# Minibinder swaps against a Weeksellaceae response regulator

The target is a response regulator transcription factor from Weeksellaceae, possibly just one domain of it.

Target sequence: MLEKTFLIADDHAIVRQGLSLIIEDLYEDAKILQTATLAQTLGEVQKHSCNFAILDIQFQDGSCMNILPKIKEYNPDIKILIFSSCEERSHALKYIEAGAHGYLNKLSDEDTISSAIQALVQQGKYFSPIVQDLLLQKVKDPFFDQPLHKLTDREKQVAQLLAEGLGNLEIANYLNIKQNTVSTLKKRIFEKLEITNILDLAELLK

Starting binder sequence: MRRRLTFEEAEREVREAKERAKEIVERDGSISPLMIAWGARVQDLLSRRVGRRYEGGELRKIIEEYERQLRRELESR

Here is the predicted structure of the unmutated complex.
């Protein structure tokens, strides 16, 4: 395809305007569609063959996570860049795993934004050094971003309360169980997580 | 009759629109850092296009639309 069609979905008009100007500087003949809601976004991808989408994560009518499968159903070859104010290390991986082809923070400088768009166009993806590191960690440890996955529901409750600074008596009263039950659960939590103290637990849950 | 702005006149109008937008943001105090950053970015992008892609009348329309967008964002908080 010689023509490039971009869809910009963001509920902030100033962000859509800025991205449009940046894309026009990079690709003078680009066709640019702008939407402000998830409903509008789905409508546009149904009507048009979009090559690239730059999507905010939160809209007045929900999260873009909810429509990623449908967007790819309507446009199987679309390349999706998530464009978010949310911190990259804690948010990017879940969108990449849901089918996005890149993640970029909205407060990135203009050169970074331009480079990400060019990578999306030329390579079909944009993975920052942080995202690349997260993807490697996920290969080595599929649950590294789920620190409590080994714990039962009760153990998770106790672990969270421990990390908040509650003592055994407070936890026992809060959960309506005996203190020795809290002690037993605490031992199991430490064994399963391979930690030795509450500071390690708090660090793990940071 | 509409007249074509010189490059210097157009640059001045973009600068003044940028200052008016800053005053709106400062007065309200509630506009997000995101809106401030992108407002400045859009003004800089438009400023770089003065005299290359836009006639003076078109530049004025772009500045007015930007100001309208910023005011709507303040009102929708």
């Amino acid at each position: 395809m010689l023509e490039k069609t971009f869809l910009i979905a963001d509920d902030h008009a100033i962000v859509r305007q800025g991205l449009s100007l940046i894309i026009e500087d990079l690709y003078e003949d680009a066709k640019i569609l702008q939407t402000a809601t998830l409903a509008q976004t789905l409508g546009e991808v149904q009507k048009h063959s979009c090559n690239f989408a730059i999507l905010d994560i939160q809209f007045q009518d929900g999260s873009c996570m909810n429509i990623l499968p449908k967007i790819k159903e309507y446009n199987p070859d679309i390349k999706i860049l998530i464009f978010s104010s949310c911190e990259e290390r804690s948010h990017a991986l879940k969108y990449i795993e849901a089918g996005a082809h890149g993640y970029l923070n909205k407060l990135s400088d203009e050169d970074t934004i331009s480079s990400a768009i060019q990578a999306l166009v030329q390579q079909g993806k944009y993975f920052s050094p942080i995202v690349q590191d997260l993807l490697l960690q996920k290969v080595k440890d599929p649950f590294f971003d789920q620190p409590l996955h080994k714990l039962t529901d009760r153990e998770k409750q106790v672990a969270q309360l421990l990390a908040e600074g509650l003592g055994n008596l407070e936890i026992a009263n809060y959960l309506n169980i005996k203190q020795n039950t809290v002690s037993t659960l605490k031992k199991r939590i430490f064994e399963k997580l391979e930690i030795t103290n509450i500071l390690d637990l708090a660090e793990l849950l940071k | 009759m509409r007249r074509r702005l010189t490059f210097e006149e157009a640059e001045r109008e973009v600068r003044e629109a940028k200052e008016r937008a800053k005053e709106i943001v400062e007065r309200d105090g509630s506009i997000s850092p995101l809106m401030i950053a992108w407002g400045a970015r859009v003004q800089d992008l438009l400023s770089r296009r003065v005299g290359r892609r836009y006639e003076g009348g078109e530049l004025r329309k772009i500045i007015e639309e930007y100001e309208r967008q910023l005011r709507r964002e303040l009102e929708s908080r």

Every structure and outcome here comes from a model's predictions, and none from an experiment.

## Mutant 1

Q: The parent sequence, meaning the best binder so far, is the starting one. Its helix 2 sets Val42 against target Ile14, while Arg49 lies along target Leu21, hydrogen-bonds to its backbone and forms salt bridges with target Glu24 and Asp25. Good or bad for binding: p.Val42Ile/p.Arg49Ala?

A: Bad, by prediction, and no reliable bound arrangement emerges. Alanine lacks arginine's reach and charge, a likely cost, though the bulkier Ile42 may contribute.

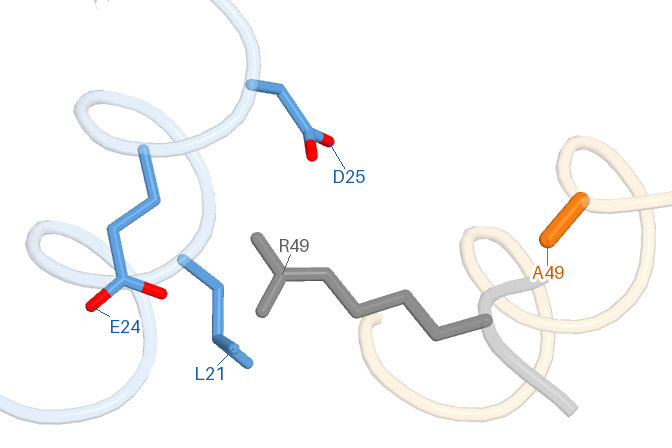
The p.Arg49Ala swap is overlaid on the parent pose by target Leu21, Glu24 and Asp25, with the old side chain gray, the new one orange and target residues blue. Each close-up shows one of several predicted models, with close polar atoms joined by dashes; some don't hold up in repeat predictions, and the text doesn't count them.

## Mutant 2

Q: In helix 2, binder Ala37 grazes target Leu107, and Arg48 forms a salt bridge with target Glu110. What verdict would you give p.Ala37Asp/p.Arg48Lys?

A: Unfavorable; predicted binding goes down, and the binder's placement becomes uncertain. Lysine keeps the charge but may not reproduce arginine's pairing geometry, while Asp37 may bring an unwelcome charge near a hydrophobic residue.

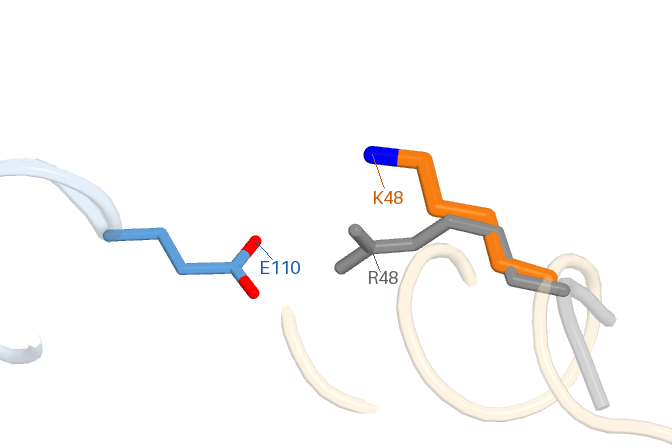
The p.Arg48Lys swap is shown with target Glu110.

## Mutant 3

Q: Along helix 2, binder Gly39 brushes target Ile14, Arg41 hydrogen-bonds to the backbone of target Ser108, and Leu46 rests against target Leu21. How does p.Gly39Ile/p.Arg41Lys/p.Leu46Arg fare against the parent sequence?

A: It is predicted to fare worse, without a dependable pose. Added bulk at 39, a shorter hydrogen-bond donor at 41 and a charge at hydrophobic position 46 are all plausible causes.

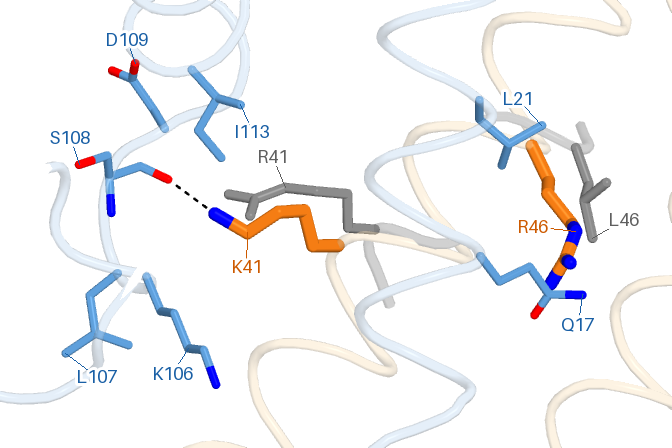
The p.Arg41Lys/p.Leu46Arg swaps appear near target Gln17, Leu21 and Ser108.

## Mutant 4

Q: Binder Arg49 engages target Leu21, Glu24 and Asp25, while Ile62 in helix 3 only skims target Gln17. What is the expected affinity change for p.Arg49Val/p.Ile62His?

A: A predicted decrease, with the binding mode unresolved. Valine is hydrophobic but, like alanine, cannot form salt bridges. That probably matters, although His62 could also disturb the binder.

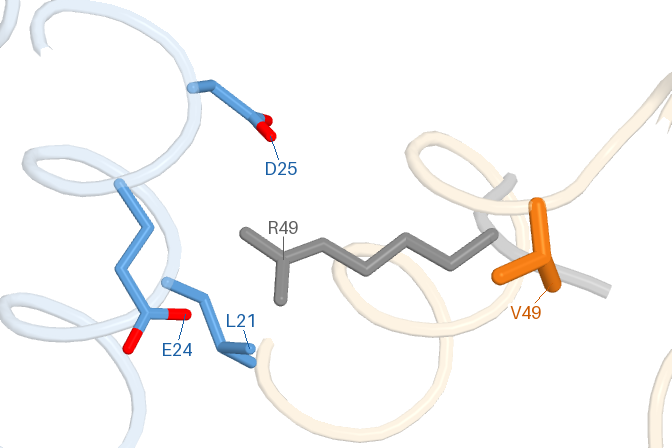
The p.Arg49Val swap is overlaid on the parent pose beside target Leu21, Glu24 and Asp25.

## Mutant 5

Q: Binder Trp38, in helix 2, nestles among target Ile14, Val15, Gly18, Leu19, Phe83 and Ile113 and hydrogen-bonds to the backbone of target Lys106. Binder Ile62 lightly meets target Gln17. Tighter or looser binding after p.Trp38Met/p.Ile62Val?

A: Looser, the model predicts, and it cannot place the binder with confidence. Methionine has neither the broad ring to fill this hydrophobic pocket nor the ring NH to donate a hydrogen bond. It is the likelier cause, but Val62 is not tested alone.

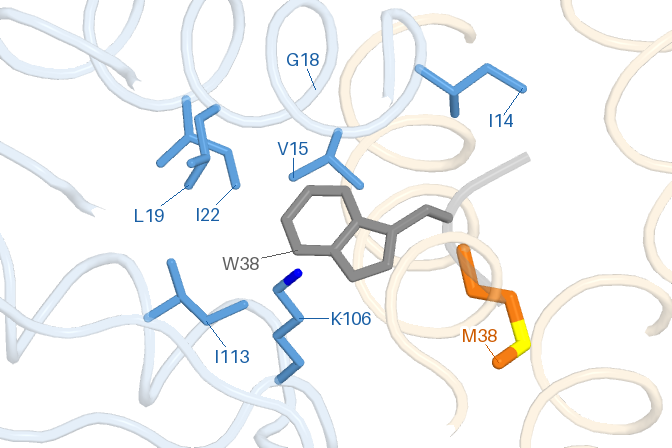
The p.Trp38Met swap is shown among target Ile14, Val15, Gly18, Leu19, Lys106 and Ile113.

## Mutant 6

Q: Binder Leu34, in helix 2, lies against target His12 and Lys106. Gln69, in helix 3, just reaches target Ala13. Good or bad for binding: p.Leu34Lys/p.Gln69Ile?

A: Bad, in the prediction, which yields no trustworthy complex. Lys34 may be repelled by target Lys106, where leucine offers uncharged packing. The share due to Ile69 is unknown.

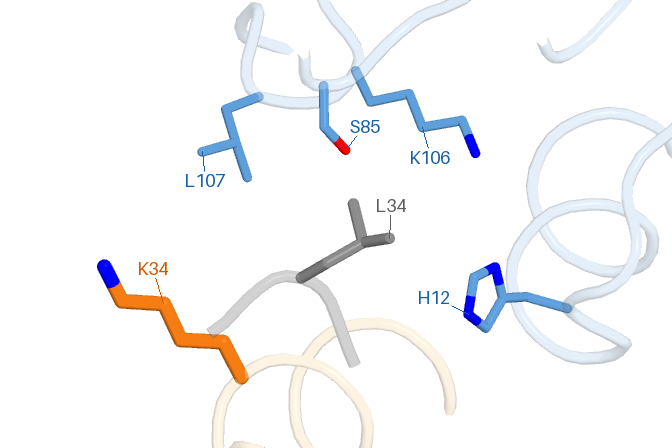
The p.Leu34Lys swap is overlaid on the parent pose near target His12, Ser85, Lys106 and Leu107.

## Mutant 7

Q: Binder Val42 contacts target Ile14, Leu45 covers target Leu21 and Ile22, and Arg48 pairs with target Glu110. What verdict would you give p.Val42Ala/p.Leu45Phe/p.Arg48Thr?

A: Unfavorable; computed binding drops, and the docking is uncertain. Shrinking one hydrophobic side chain and enlarging another may spoil the fit of helix 2, and threonine cannot keep the salt bridge.

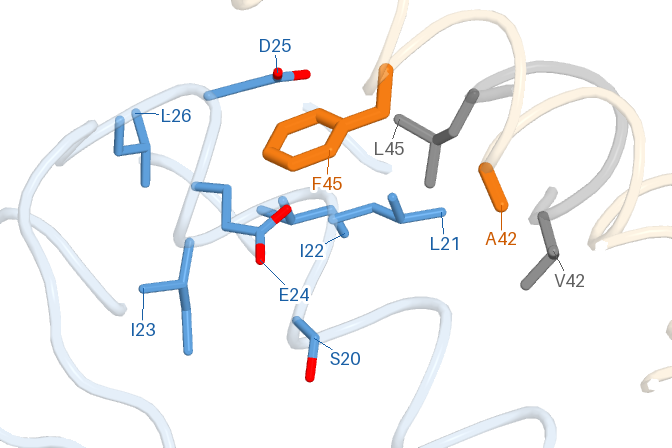
The p.Val42Ala/p.Leu45Phe swaps are overlaid on the parent pose, with target Leu21 and Ile22 among the residues drawn.

## Mutant 8

Q: Binder Thr6 and Ser30 lie in loops and Gly51 in helix 2, none in steady contact with the target. How does p.Thr6Ser/p.Ser30Asp/p.Gly51Ala fare against the parent sequence?

A: It is predicted to fare far better and becomes the parent sequence. Asp30 now lies against target His12 and hydrogen-bonds to it, while Ser6 and Ala51 make no steady contact. Helix 1 gains contacts, with binder Ile24 meeting target Ala13 and Ile14, and Val25 meeting Ile14. Binder Met35 and Tyr66 lose their packing against that isoleucine.

Aspartate is a good acceptor for histidine and may secure this end of the interface. Ala51 could also steady its helix, so no single swap can claim the gain.

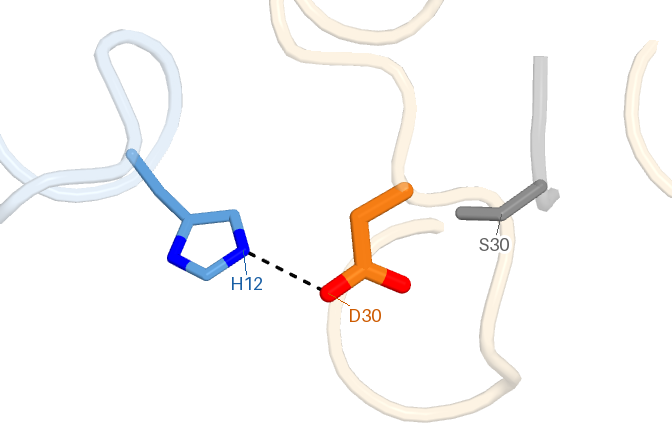
The p.Ser30Asp swap is shown with target His12, the old binder overlaid on the new pose.

## Mutant 9

Q: Binder Ile24, in helix 1, contacts target Ala13 and Ile14, and Leu46 rests against target Leu21. What is the expected affinity change for p.Ile24Thr/p.Leu46Val?

A: A large predicted decrease. Thr24 keeps target Ile14 but loses Ala13, and Val46 hardly reaches target Leu21. The smaller side chains probably leave both hydrophobic patches poorly covered.

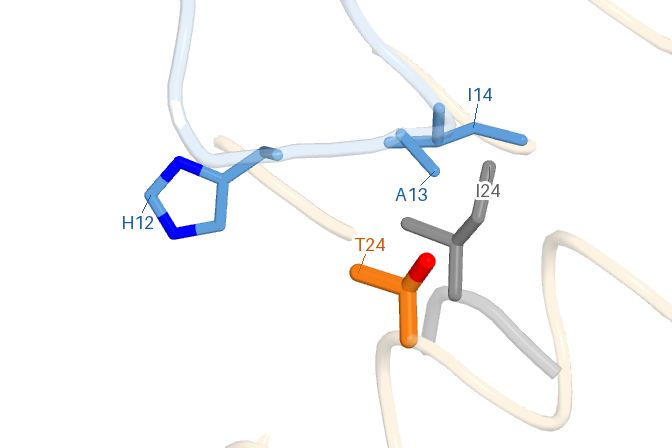
The p.Ile24Thr swap is shown with target His12, Ala13 and Ile14, the old binder overlaid on the new pose.

## Mutant 10

Q: In the parent sequence, Asp28 of helix 1 sits against target His12 and Ala13 and hydrogen-bonds to the backbone of target Ala13 and Ile14. Binder Gly39 brushes Ile14. Tighter or looser binding after p.Asp28Glu/p.Gly39Val?

A: Much looser, by prediction. Glu28 retains the packing and the bond to target Ala13 but loses the bond to Ile14, suggesting that it is too long for this site. Val39 makes fuller contact with target Ile14, yet may crowd it, as isoleucine might in mutant 3.

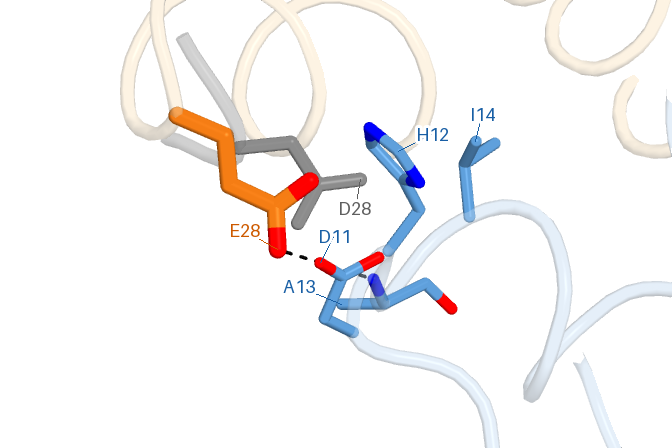
The p.Asp28Glu swap is shown with target Asp11, His12, Ala13 and Ile14.

## Mutant 11

Q: Binder Asp30 hydrogen-bonds to target His12, and Val42 now contacts target Ile14 and Gln17. Good or bad for binding: p.Asp30Leu/p.Val42Trp?

A: Very bad, according to the model, which finds no convincing pose. Leucine's side chain cannot hydrogen-bond, and tryptophan is probably too big for a space that suits valine.

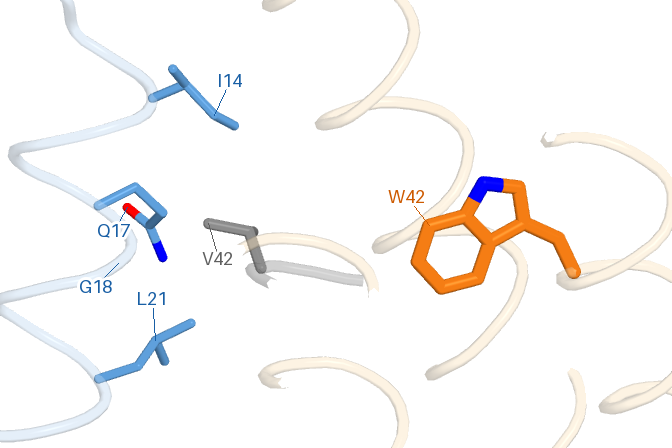
The p.Val42Trp swap is overlaid on the parent pose near target Ile14, Gln17, Gly18 and Leu21.

## Mutant 12

Q: Binder Met35, in helix 2, lies against target His12 and Val15. Gln69 and Ser76, in helix 3, have no steady target contact. What verdict would you give p.Met35Ser/p.Gln69Ile/p.Ser76Arg?

A: Strongly unfavorable; predicted binding falls a long way. Ser35 only grazes target His12 and Ile14, while Ile69 and Arg76 stay off the interface. Losing methionine's long nonpolar reach is the most visible explanation, though indirect effects from helix 3 remain possible.

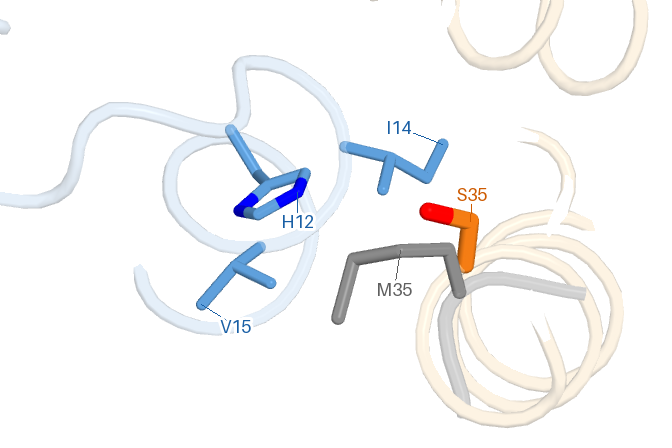
The p.Met35Ser swap is shown with target His12, Ile14 and Val15.

## Mutant 13

Q: Binder Asp30 bonds to target His12, Arg48 pairs with target Glu110, and Arg49 engages target Leu21, Glu24 and Asp25. How does p.Asp30Ile/p.Arg48His/p.Arg49Val fare against the parent sequence?

A: It is predicted to fare far worse, with no reliable placement. Isoleucine cannot replace aspartate's hydrogen bond, and neither valine nor the mostly neutral histidine matches arginine's charge. Polar links at both ends of the interface are probably lost together.

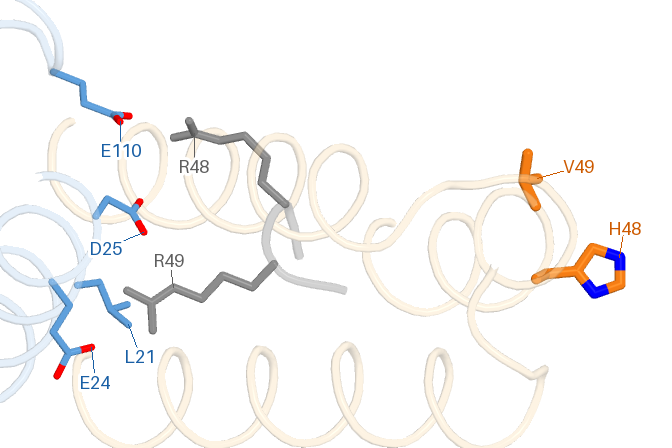
The p.Arg48His/p.Arg49Val swaps are overlaid on the parent pose near target Leu21, Glu24, Asp25 and Glu110.

## Mutant 14

Q: Binder Gly39 skims target Ile14, Val42 meets target Ile14 and Gln17, and Arg49 reaches target Leu21, Glu24 and Asp25. What is the expected affinity change for p.Gly39Phe/p.Val42Met/p.Arg49Asn?

A: A steep predicted decrease, leaving the bound structure in doubt. Phe39 and Met42 may overfill the space around target Ile14. Asparagine is polar but, like the other replacements at 49, short and uncharged.

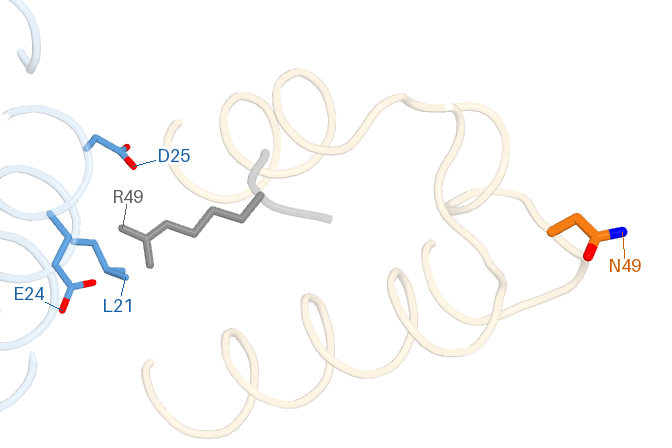
The p.Arg49Asn swap is overlaid on the parent pose beside target Leu21, Glu24 and Asp25.

## Mutant 15

Q: Binder Glu67 and Ser76 sit in helix 3, without steady target contacts. Tighter or looser binding after p.Glu67Ala/p.Ser76Ala?

A: Tighter, the model predicts, and this mutant becomes the parent sequence. Neither alanine makes steady contact with the target, so the contacts do not explain the gain. Alanine's preference for helices is one possible reason.

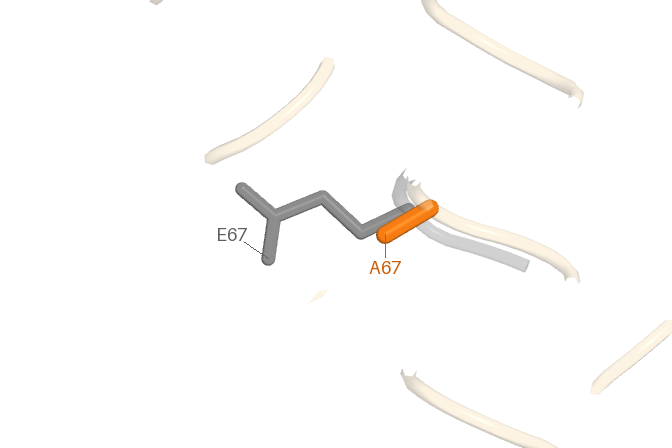
The p.Glu67Ala swap is shown, with no target residue close enough to draw.

## Mutant 16

Q: Binder Val25, in helix 1, touches target Ile14, and Met35 lies against target His12 and Val15. Good or bad for binding: p.Val25Leu/p.Met35Phe?

A: Bad, as computed. Leu25 keeps its contact, and Phe35 adds target Ile14 to His12 and Val15. The contacts alone do not account for the decline; perhaps the larger side chains fit less comfortably.

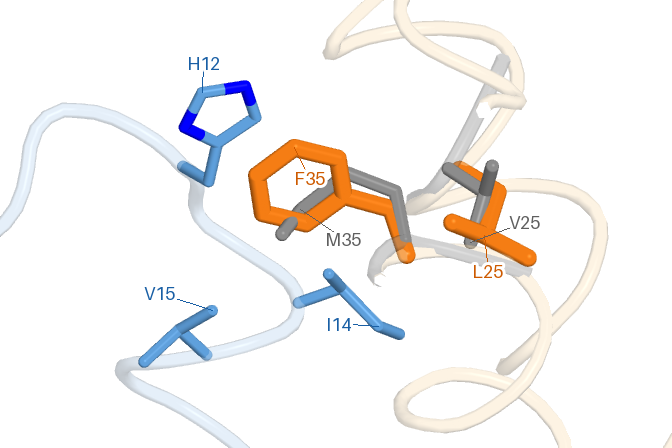
The p.Val25Leu/p.Met35Phe swaps are shown with target His12, Ile14 and Val15.

## Mutant 17

Q: Binder Asp28 hydrogen-bonds to the backbone of target Ala13 and Ile14, and Met35 contacts target His12 and Val15. What verdict would you give p.Asp28Leu/p.Met35Leu?

A: Strongly unfavorable; predicted binding drops sharply, and no clear pose remains. Leucine at 28 can accept neither backbone hydrogen bond. Branched Leu35 may also fit less well than flexible methionine.

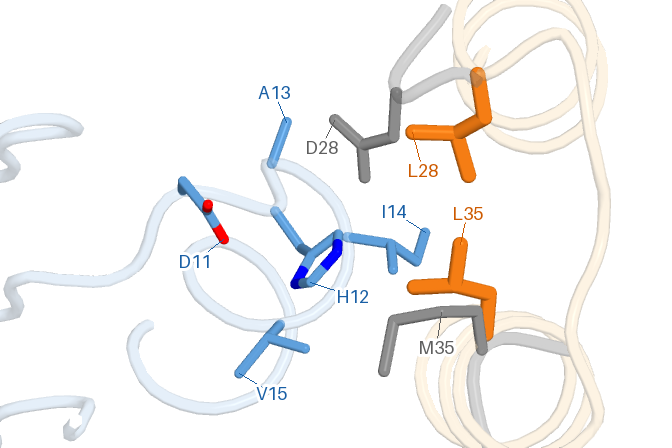
The p.Asp28Leu/p.Met35Leu swaps are shown with target Asp11 through Val15.

## What the predictions favor

The best design is mutant 15, which carries p.Thr6Ser/p.Ser30Asp/p.Gly51Ala/p.Glu67Ala/p.Ser76Ala. It is predicted to bind far better than the starting sequence, with a confidently modelled interface.

Final binder sequence: MRRRLSFEEAEREVREAKERAKEIVERDGDISPLMIAWGARVQDLLSRRVARRYEGGELRKIIEEYARQLRRELEAR

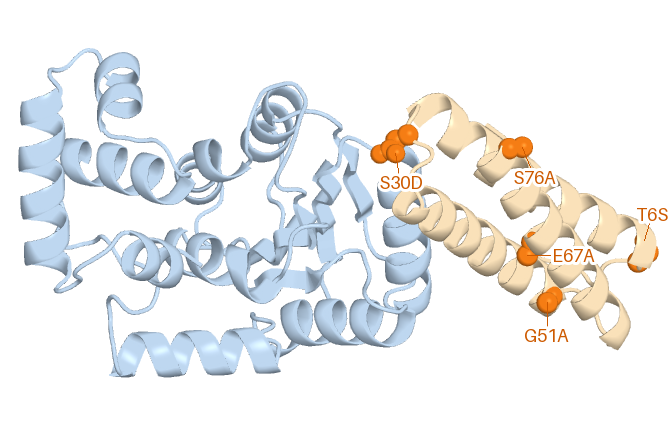
The whole final complex shows the target in pale blue, the binder in pale orange and side chains that differ from the start as orange spheres.

Every mutant combines swaps, so preferences at single positions are inferences. The predictions favor a hydrophobic center built on binder Trp38, which fills the pocket around target Val15, Leu19, Phe83 and Ile113 and bonds to the Lys106 backbone. Around it, binder Ile24, Val25 and Val42 cover target Ile14, Met35 meets target His12 and Val15, Leu34 meets target Lys106 and Leu107, and Leu45 and Leu46 cover target Leu21. Position 39 seems best left as glycine.

At one end, the predictions favor short acidic side chains: binder Asp28 for the backbone of target Ala13 and Ile14, and Asp30 for target His12. Elsewhere they favor arginines, with binder Arg41 bonding to the target Ser108 backbone, Arg48 pairing with target Glu110, and Arg49 with target Glu24 and Asp25. In the final model, binder Arg52 also pairs with target Asp25, while binder Asp44 sits near the like-charged target Glu110, an untested possible drawback.

The predictions argue against replacing these aspartates or arginines, putting charges at hydrophobic contacts, shrinking the side chains that cover the target, or adding bulk around target Ile14.